The target was an S1 motif domain-containing protein from Myxococcia, or possibly one domain of it: MMSLFGGEKVRATIKGPFDLGFVVSFGHGRKGILRYPDIRLERKLVRPLSDDLFGVGDVVDLYIVSYVSETDTYILSEWTPEESLRRRLSLGDVVEVKVTAILEWGYVFVSLDDLVEGVLVARECIQDGMDRQLFPPIVGEESLEVGAVCSVRVYHKRNDAFCEFCLETPISIRGGA

The starting design was a 67-residue minibinder: MKEKEKRRLYRIINYLQDKQIKLFAYYQRQAKKLSEEERKELYEFVMEEIRKKRIIIEQLRKEIAEL

Predicted structure:
């Protein structure tokens, strides 16, 4: 049986509750679990008790998060891969991102795992409490190219917007001479 | 493929437009605390930053139109 990888959308059937959520099936006998944190908040607000969230036989679209080979069980989520990744990020985390665009006046846009989009911001603009992060300094334009991989720190996380990252390792500005 | 790339470019445009709005709001808040000469200097700086973002937005819109 060929295993499925993260990010794939599957149509799953609820088989029943267990202590941490629900057991589901999909893909001709594949077993999955849908844990309570992986159920959308909107559903929880309407139905706060676990037994009311789903009924046996309910069909739901879920995303594969991971596979546990020891139990032949998939971890699934109502959250899209992008949403799941954003939820796992914490302020101050160090992650590696790929540069997706370099625009005039020092704007550098990036992607984490081709899922979470972000923008580089200058750390020094943060301390004033001013909107100076609206004017990011040029970050060594000569040392960044589209496709480059950078180590960055999560500075600001927003569910509905670009994440803001700071470079973890300073990029030297190379002068002549 | 094209629809994903268009959405990415629109998200960048929205980001820049949000910053334009916040730049002008920043000017308005600071202008209340500043002398006439300081207000003029800040206004020129803020409007130049807004113009730079507009140039990028226009280029991105051309790219979207070509997809």
């Amino acid at each position: 049986m060929m295993s499925l990888f993260g990010g794939e959308k599957v149509r799953a059937t609820i088989k029943g509750p267990f202590d941490l959520g629900f057991v589901v099936s999909f893909g001709h006998g594949r077993k999955g679990i849908l844990r309570y944190p992986d159920i959308r908040l909107e559903r929880k607000l309407v139905r706060p008790l676990s037994d009311d969230l789903f009924g046996v036989g309910d069909v739901v679209d879920l995303y594969i998060v991971s596979y546990v080979s020891e139990t032949d069980t998939y971890i699934l989520s109502e959250w899209t891969p992008e949403e799941s990744l954003r939820r796992r990020l914490s302020l101050g985390d160090v992650v590696e991102v790929k540069v997706t665009a370099i625009l005039e006046w020092g704007y550098v846009f990036v992607s984490l795992d081709d899922l979470v989009e972000g923008v580089l911001v200058a750390r020094e603009c943060i301390q004033d409490g001013m909107d100076r992060q609206l004017f990011p300094p040029i970050v060594g334009e000569e040392s960044l190219e589209v496709g480059a991989v950078c180590s960055v720190r999560v500075y600001h996380k927003r569910n509905d917007a670009f994440c803001e990252f700071c470079l973890e390792t300073p990029i030297s500005i190379r002068g002549g001479a | 493929m094209k629809e994903k790339e268009k959405r990415r470019l629109y998200r960048i445009i929205n980001y820049l437009q949000d910053k334009q709005i916040k730049l002008f709001a920043y000017y308005q808040r600071q202008a209340k605390k500043l002398s006439e000469e300081e207000r003029k200097e800040l206004y020129e700086f803020v409007m130049e930053e807004i113009r730079k973002k507009r140039i990028i937005i226009e280029q991105l819109r051309k790219e979207i139109a070509e997809l």

The site centered on a hydrophobic patch formed by target strand residues Tyr107, Phe109, Val119 and Phe162, with Trp105 on a neighboring loop. Around it lay charged target residues, including Glu82, Glu117, Arg158 and Glu164. The binder laid its first helix across the patch and its second against target Trp105 and Tyr107.

All structures and outcomes here were computed predictions, unverified by experiment. Each design was made from, and compared with, the best one so far, called the template.

## Design 1: position 16

Changing leucine 16 to valine was predicted to be inconsequential. In the binder's first helix, Leu16 had rested against target Tyr107, whereas the shorter valine found no steady partner. That contact appeared dispensable, and the template stayed as it was.

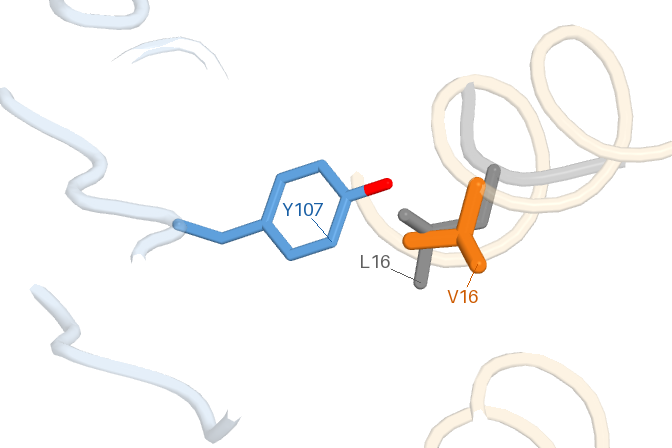
Leucine 16 (gray) to valine (orange), with target Tyr107 in blue. Only one of the repeated predictions is pictured each time, with dashes for its possible hydrogen bonds; some don't hold up in repeat predictions, and the text doesn't count them.

## Design 2: positions 10, 22 and 35

Tyrosine 10 to arginine, lysine 22 to glutamate and serine 35 to glycine together gave a predicted gain in affinity. Binder Lys22 had sat near the like charge of target Arg158, and Glu22 formed a salt bridge with it instead. Binder positions 10 and 35 had no steady target contact before or after. The charge reversal was the most plausible cause, although it was not tested alone. All three edits entered the template.

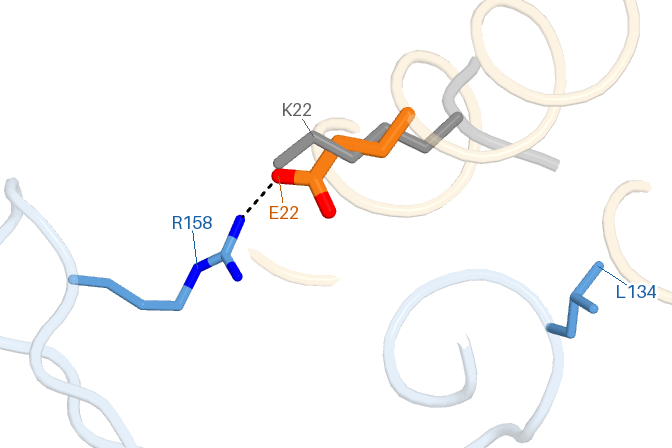
Lysine 22 to glutamate, with target Leu134 and Arg158.

## Design 3: position 19

In the modeled complex, lysine 19 to tryptophan was an affinity-reducing change. It removed a positive charge near target Arg158 and laid a large ring against target Tyr107, Leu134 and Pro136. Elsewhere, binder Arg8 lost its salt bridge to target Glu117. Accommodating the ring may have cost more than the new packing returned, and the edit was dropped.

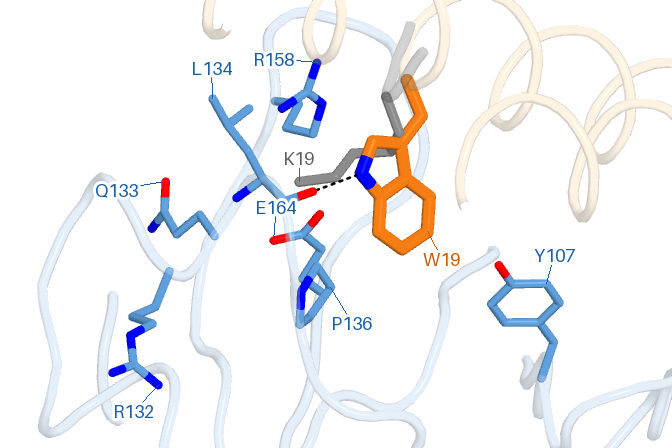
Lysine 19 to tryptophan, with target residues including Tyr107, Leu134, Pro136 and Arg158.

## Design 4: positions 11, 22 and 42

What arginine 11 to isoleucine, glutamate 22 to leucine and leucine 42 to isoleucine did to predicted binding was reduce it. The binder could no longer be placed reliably. Its Arg11 and Glu22 had formed salt bridges with target Glu82 and Arg158, respectively, while its Leu42 had no steady target contact. Losing those charge pairs was a likely cause, but no single edit could be blamed. None was kept.

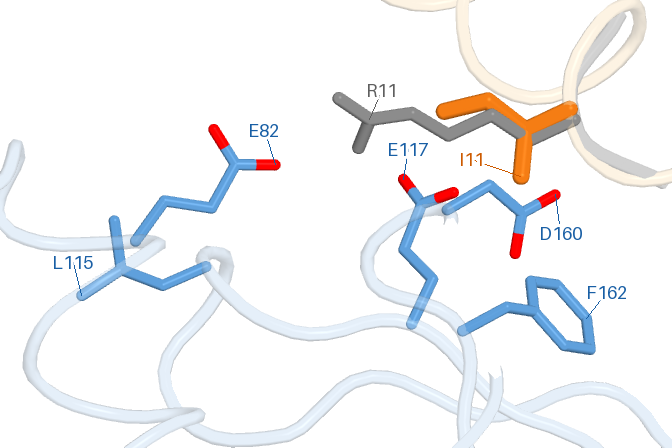
Arginine 11 to isoleucine, overlaid on the earlier pose, with target residues including Glu82, Glu117 and Phe162.

## Design 5: position 11

If arginine 11 were changed to tyrosine, the prediction indicated, binding would be severely compromised. Binder Arg11 had paired with target Glu82, and the variant had no dependable docking position. Since neither tyrosine nor isoleucine carries a charge, both designs were consistent with a need for a positive side chain here. The template kept arginine.

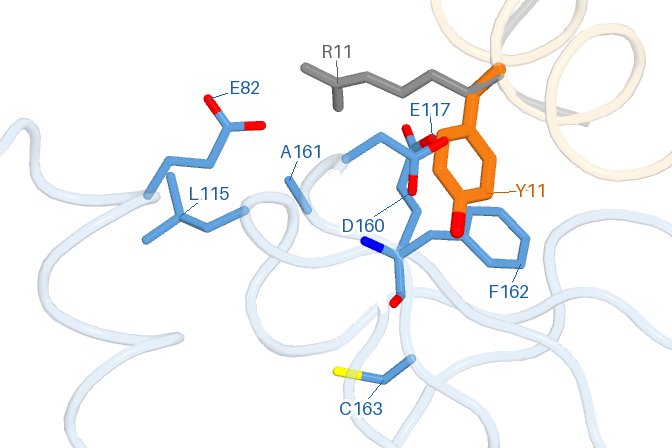
Arginine 11 to tyrosine, overlaid on the earlier pose, with target residues including Glu82, Glu117 and Asp160.

## Design 6: positions 15, 26 and 49

Modeling suggested that tyrosine 15 to phenylalanine, tyrosine 26 to lysine and glutamate 49 to lysine greatly loosened binding. Binder Tyr15 had covered target Phe109, Val119 and Phe162 and hydrogen-bonded to target Glu164. Binder Tyr26 had lain against target Met130 and Leu134, and binder Glu49 against target Pro136. The edits removed a hydroxyl, replaced a ring and reversed a charge, and the variant's placement was too uncertain to show which mattered. All were discarded.

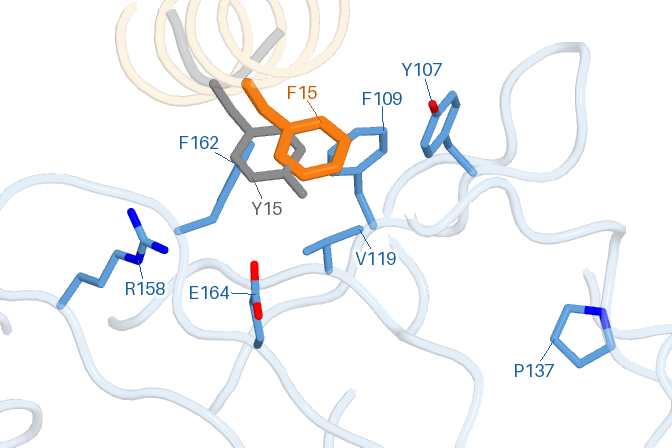
Tyrosine 15 to phenylalanine, with target residues including Phe109, Val119, Phe162 and Glu164.

## Design 7: position 56

Isoleucine 56 to leucine was computed to be beneficial. In the binder's second helix, Ile56 had contacted target Trp105 and Tyr107, and leucine kept both while also reaching target Leu103. Leucine branches farther from the backbone, which probably suited the shape of this hydrophobic surface. The edit was carried forward.

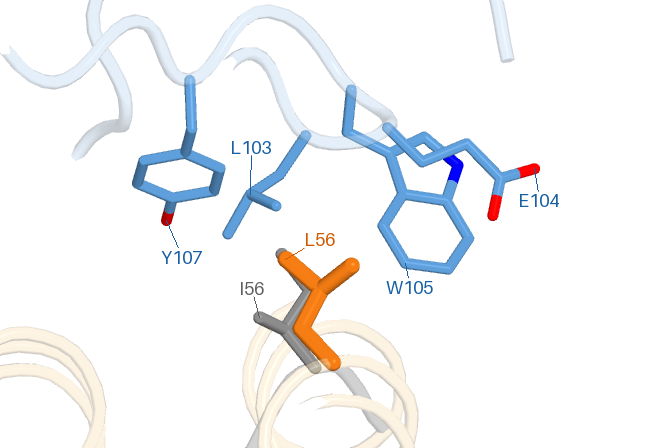
Isoleucine 56 to leucine, with target Leu103, Glu104, Trp105 and Tyr107.

## Design 8: position 12

Isoleucine 12 to phenylalanine left predicted affinity about level. Binder Ile12 had touched target Phe109, and the larger ring extended to target Phe162 as well. There was apparently room for an aromatic side chain but no clear reward, so the template retained isoleucine.

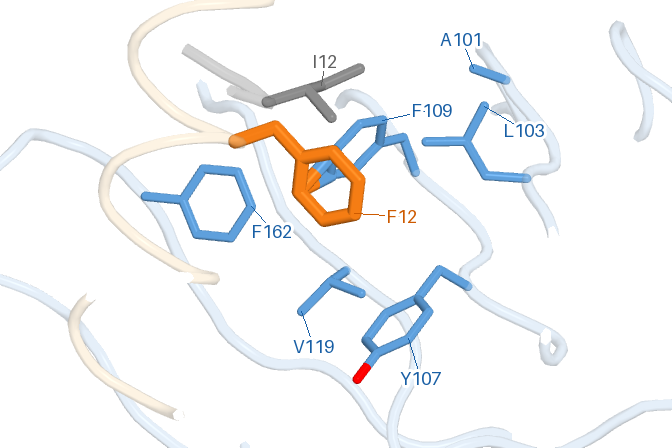
Isoleucine 12 to phenylalanine, with target residues including Phe109 and Phe162.

## Design 9: position 16

For the binder modeled with its target, leucine 16 to asparagine was a strongly affinity-reducing change. Binder Leu16 had leaned on target Tyr107, and with asparagine no trustworthy arrangement emerged. Because valine had been tolerated without that contact, the likelier problem was a polar amide in hydrophobic surroundings, or a less stable helix. Leucine stayed.

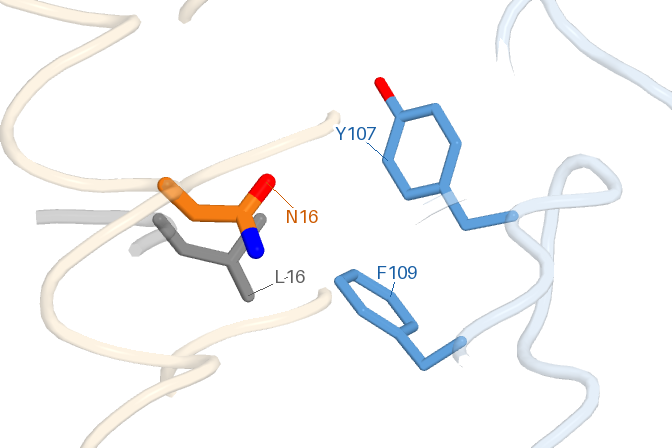
Leucine 16 to asparagine, with target Tyr107 and Phe109.

## Design 10: position 53

What lysine 53 to aspartate did to predicted binding was essentially nothing. Binder Asp53 still hydrogen-bonded to target Tyr107, although it lost the lysine's packing against that ring. Elsewhere, salt bridges were both gained and lost. The sign of the charge here seemed unimportant, and the template was unchanged.

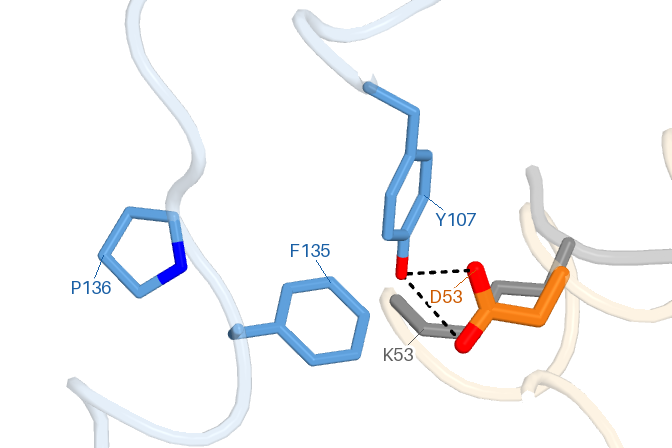
Lysine 53 to aspartate, with target Tyr107, Phe135 and Pro136.

## Design 11: position 8

If arginine 8 were changed to serine, binding would be expected to stay much the same. Binder Arg8 had contacted target Thr100 and formed a salt bridge with target Glu117. Serine hydrogen-bonded to that glutamate instead, while binder Tyr15 gained packing against target Tyr107 and Phe162, perhaps compensating. The edit was not adopted.

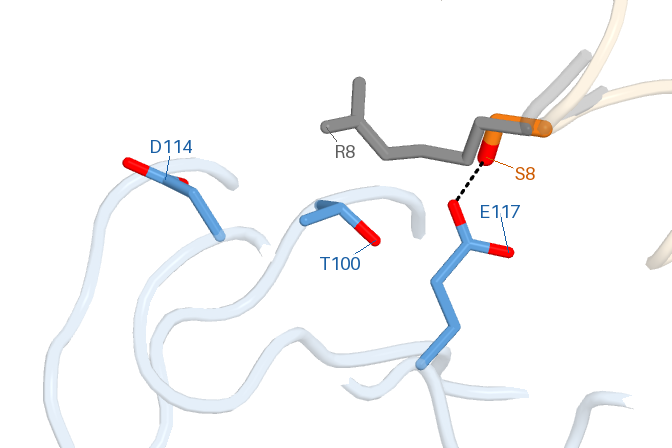
Arginine 8 to serine, with target Thr100, Asp114 and Glu117.

## Design 12: position 15

The modeled complex suggested that tyrosine 15 to leucine loosened binding. Binder Tyr15 had sat on target Phe109 and Val119, whereas leucine made no steady contact and the binder docked differently. The broad ring probably helped anchor the first helix on the patch. The template kept tyrosine.

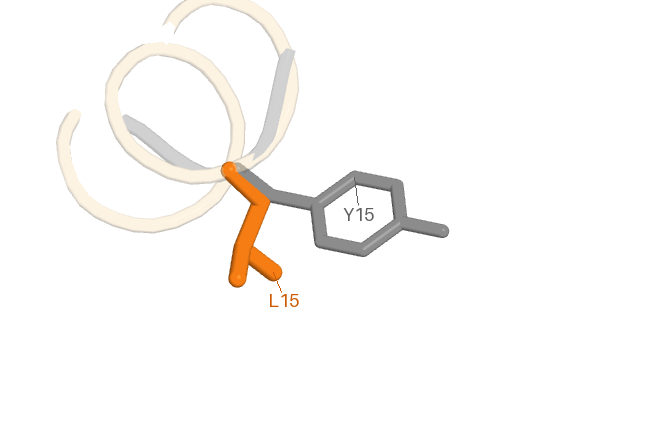
Tyrosine 15 to leucine, with the old binder overlaid on the new pose.

## Design 13: position 19

The computed verdict on lysine 19 to histidine was neutral. In this template, binder Lys19 had hydrogen-bonded to the backbone of target Gln133 and paired with target Glu164. Histidine only grazed target Tyr107 and Gln133. Those polar bonds thus seemed expendable, suggesting that tryptophan's earlier problem had been its bulk. Lysine remained.

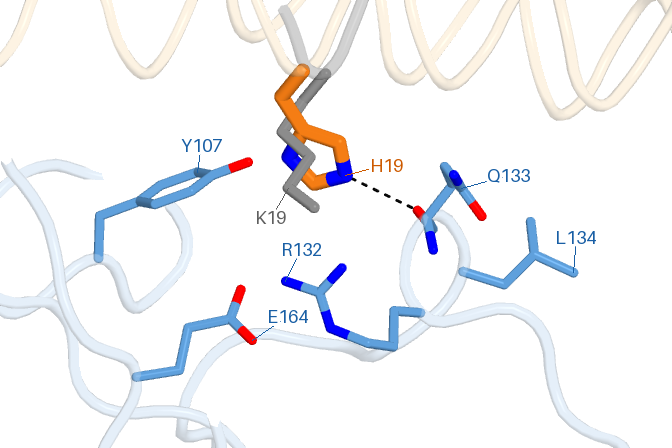
Lysine 19 to histidine, with target residues including Tyr107, Gln133 and Glu164.

## Design 14: position 1

Methionine 1 to serine brought a predicted gain in affinity. Neither residue, at the binder's amino terminus, had a steady target contact. The pose shifted, however: binder Arg7 gained a hydrogen bond to the backbone of target Glu42, and binder Arg11 met target Leu41 while losing its salt bridge to target Glu82. Engaging this target loop may have helped, though the contacts did not explain why the binder moved. This design became the template.

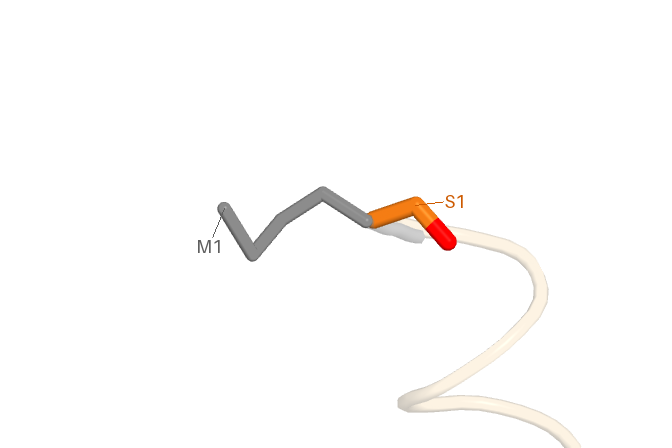
Methionine 1 to serine, with the old binder overlaid on the new pose.

## Design 15: position 49

Within the predicted complex, glutamate 49 to lysine reduced affinity sharply. Binder Glu49, in the second helix, had only brushed target Leu134, and lysine had no steady partner. The binder shifted, losing contacts with target Leu41 and Gln133 and a salt bridge to target Glu117. So faint a local contact could hardly explain the loss, and the charge reversal may have acted indirectly. The edit was rejected, and it might also have accounted for the outcome of design 6.

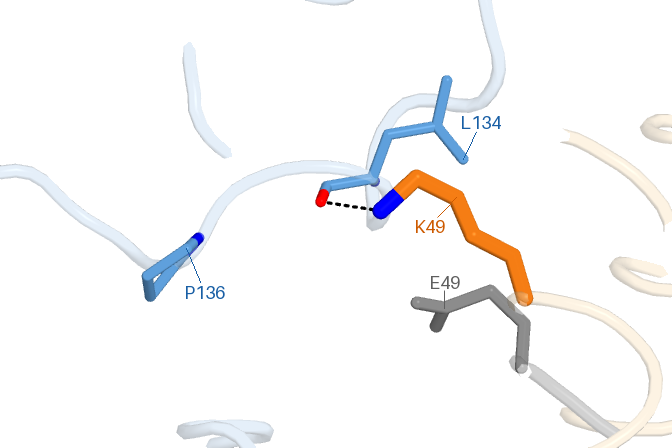
Glutamate 49 to lysine, with target Leu134 and Pro136.

## Design 16: positions 4, 22 and 56

The effect of lysine 4 to arginine, glutamate 22 to leucine and leucine 56 to isoleucine on predicted binding was to reduce it greatly. Binder Arg4 preserved a salt bridge with target Asp114. Binder Leu22, however, could not pair with target Arg158, and binder Ile56 no longer reached target Leu103 or Glu104. Both losses echoed earlier designs, but their shares could not be separated. The template stood.

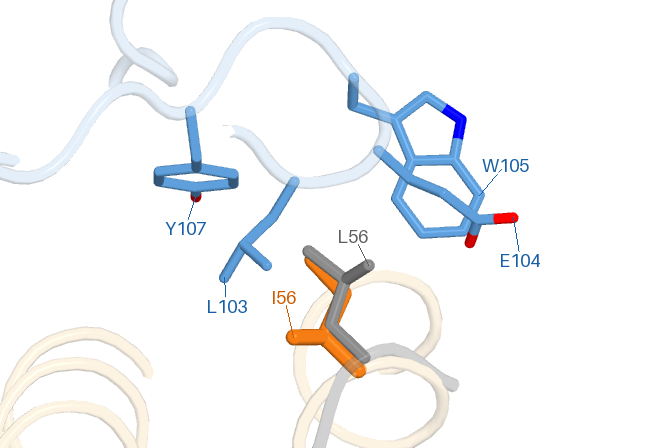
Leucine 56 to isoleucine, with target Leu103, Glu104, Trp105 and Tyr107.

## Design 17: position 58

The model suggested that glutamate 58 to lysine tightened binding. This position in the binder's second helix had no steady target contact with either side chain, and some packing against target Gln133 and Leu134 was lost elsewhere. The contacts did not explain the gain. The edit was kept.

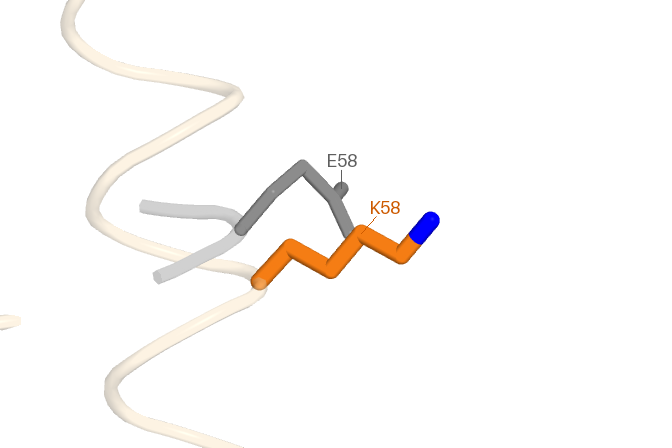
Glutamate 58 to lysine in close-up.

## The final design and what the predictions favored

Design 17 was the best overall, with a confidently modeled interface and far better predicted binding than the start: SKEKEKRRLRRIINYLQDKQIELFAYYQRQAKKLGEEERKELYEFVMEEIRKKRILIKQLRKEIAEL

It carried methionine 1 to serine, tyrosine 10 to arginine, lysine 22 to glutamate, serine 35 to glycine, isoleucine 56 to leucine and glutamate 58 to lysine. Binder Arg10, initially without a partner, now formed a salt bridge with target Asp51.

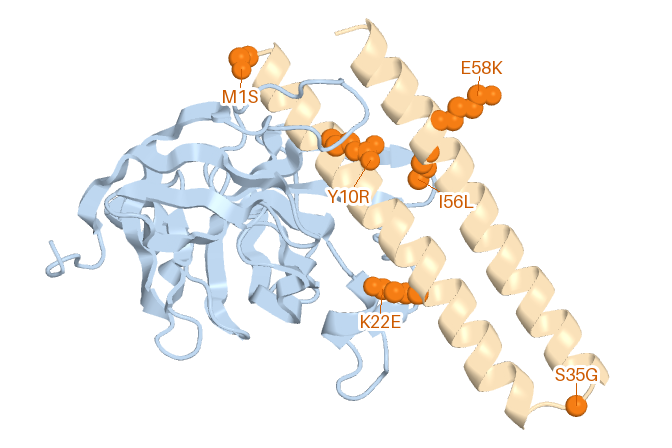
The whole final complex, with the target in pale blue, the binder in pale orange and side chains that differ from the start as orange spheres.

The predictions favored a binder that covered the target's hydrophobic patch with well-fitted side chains. That meant tyrosine at binder position 15 over target Phe109, Val119 and Phe162, leucine at binder position 56 against target Leu103, Trp105 and Tyr107, and nonpolar residues at binder positions 12 and 16.

Around the patch, they favored glutamate at binder position 22, opposite target Arg158, and keeping binder Arg11 and Glu49, although the reasons for those two were less clear. Binder positions 8, 19 and 53 each tolerated a smaller polar residue, while binder Ser1 and Lys58 were preferred without steadily touching the target. The changes to avoid in the binder, on these predictions, were an uncharged residue at 11 or probably 22, leucine at 15, asparagine at 16, tryptophan at 19 and lysine at 49.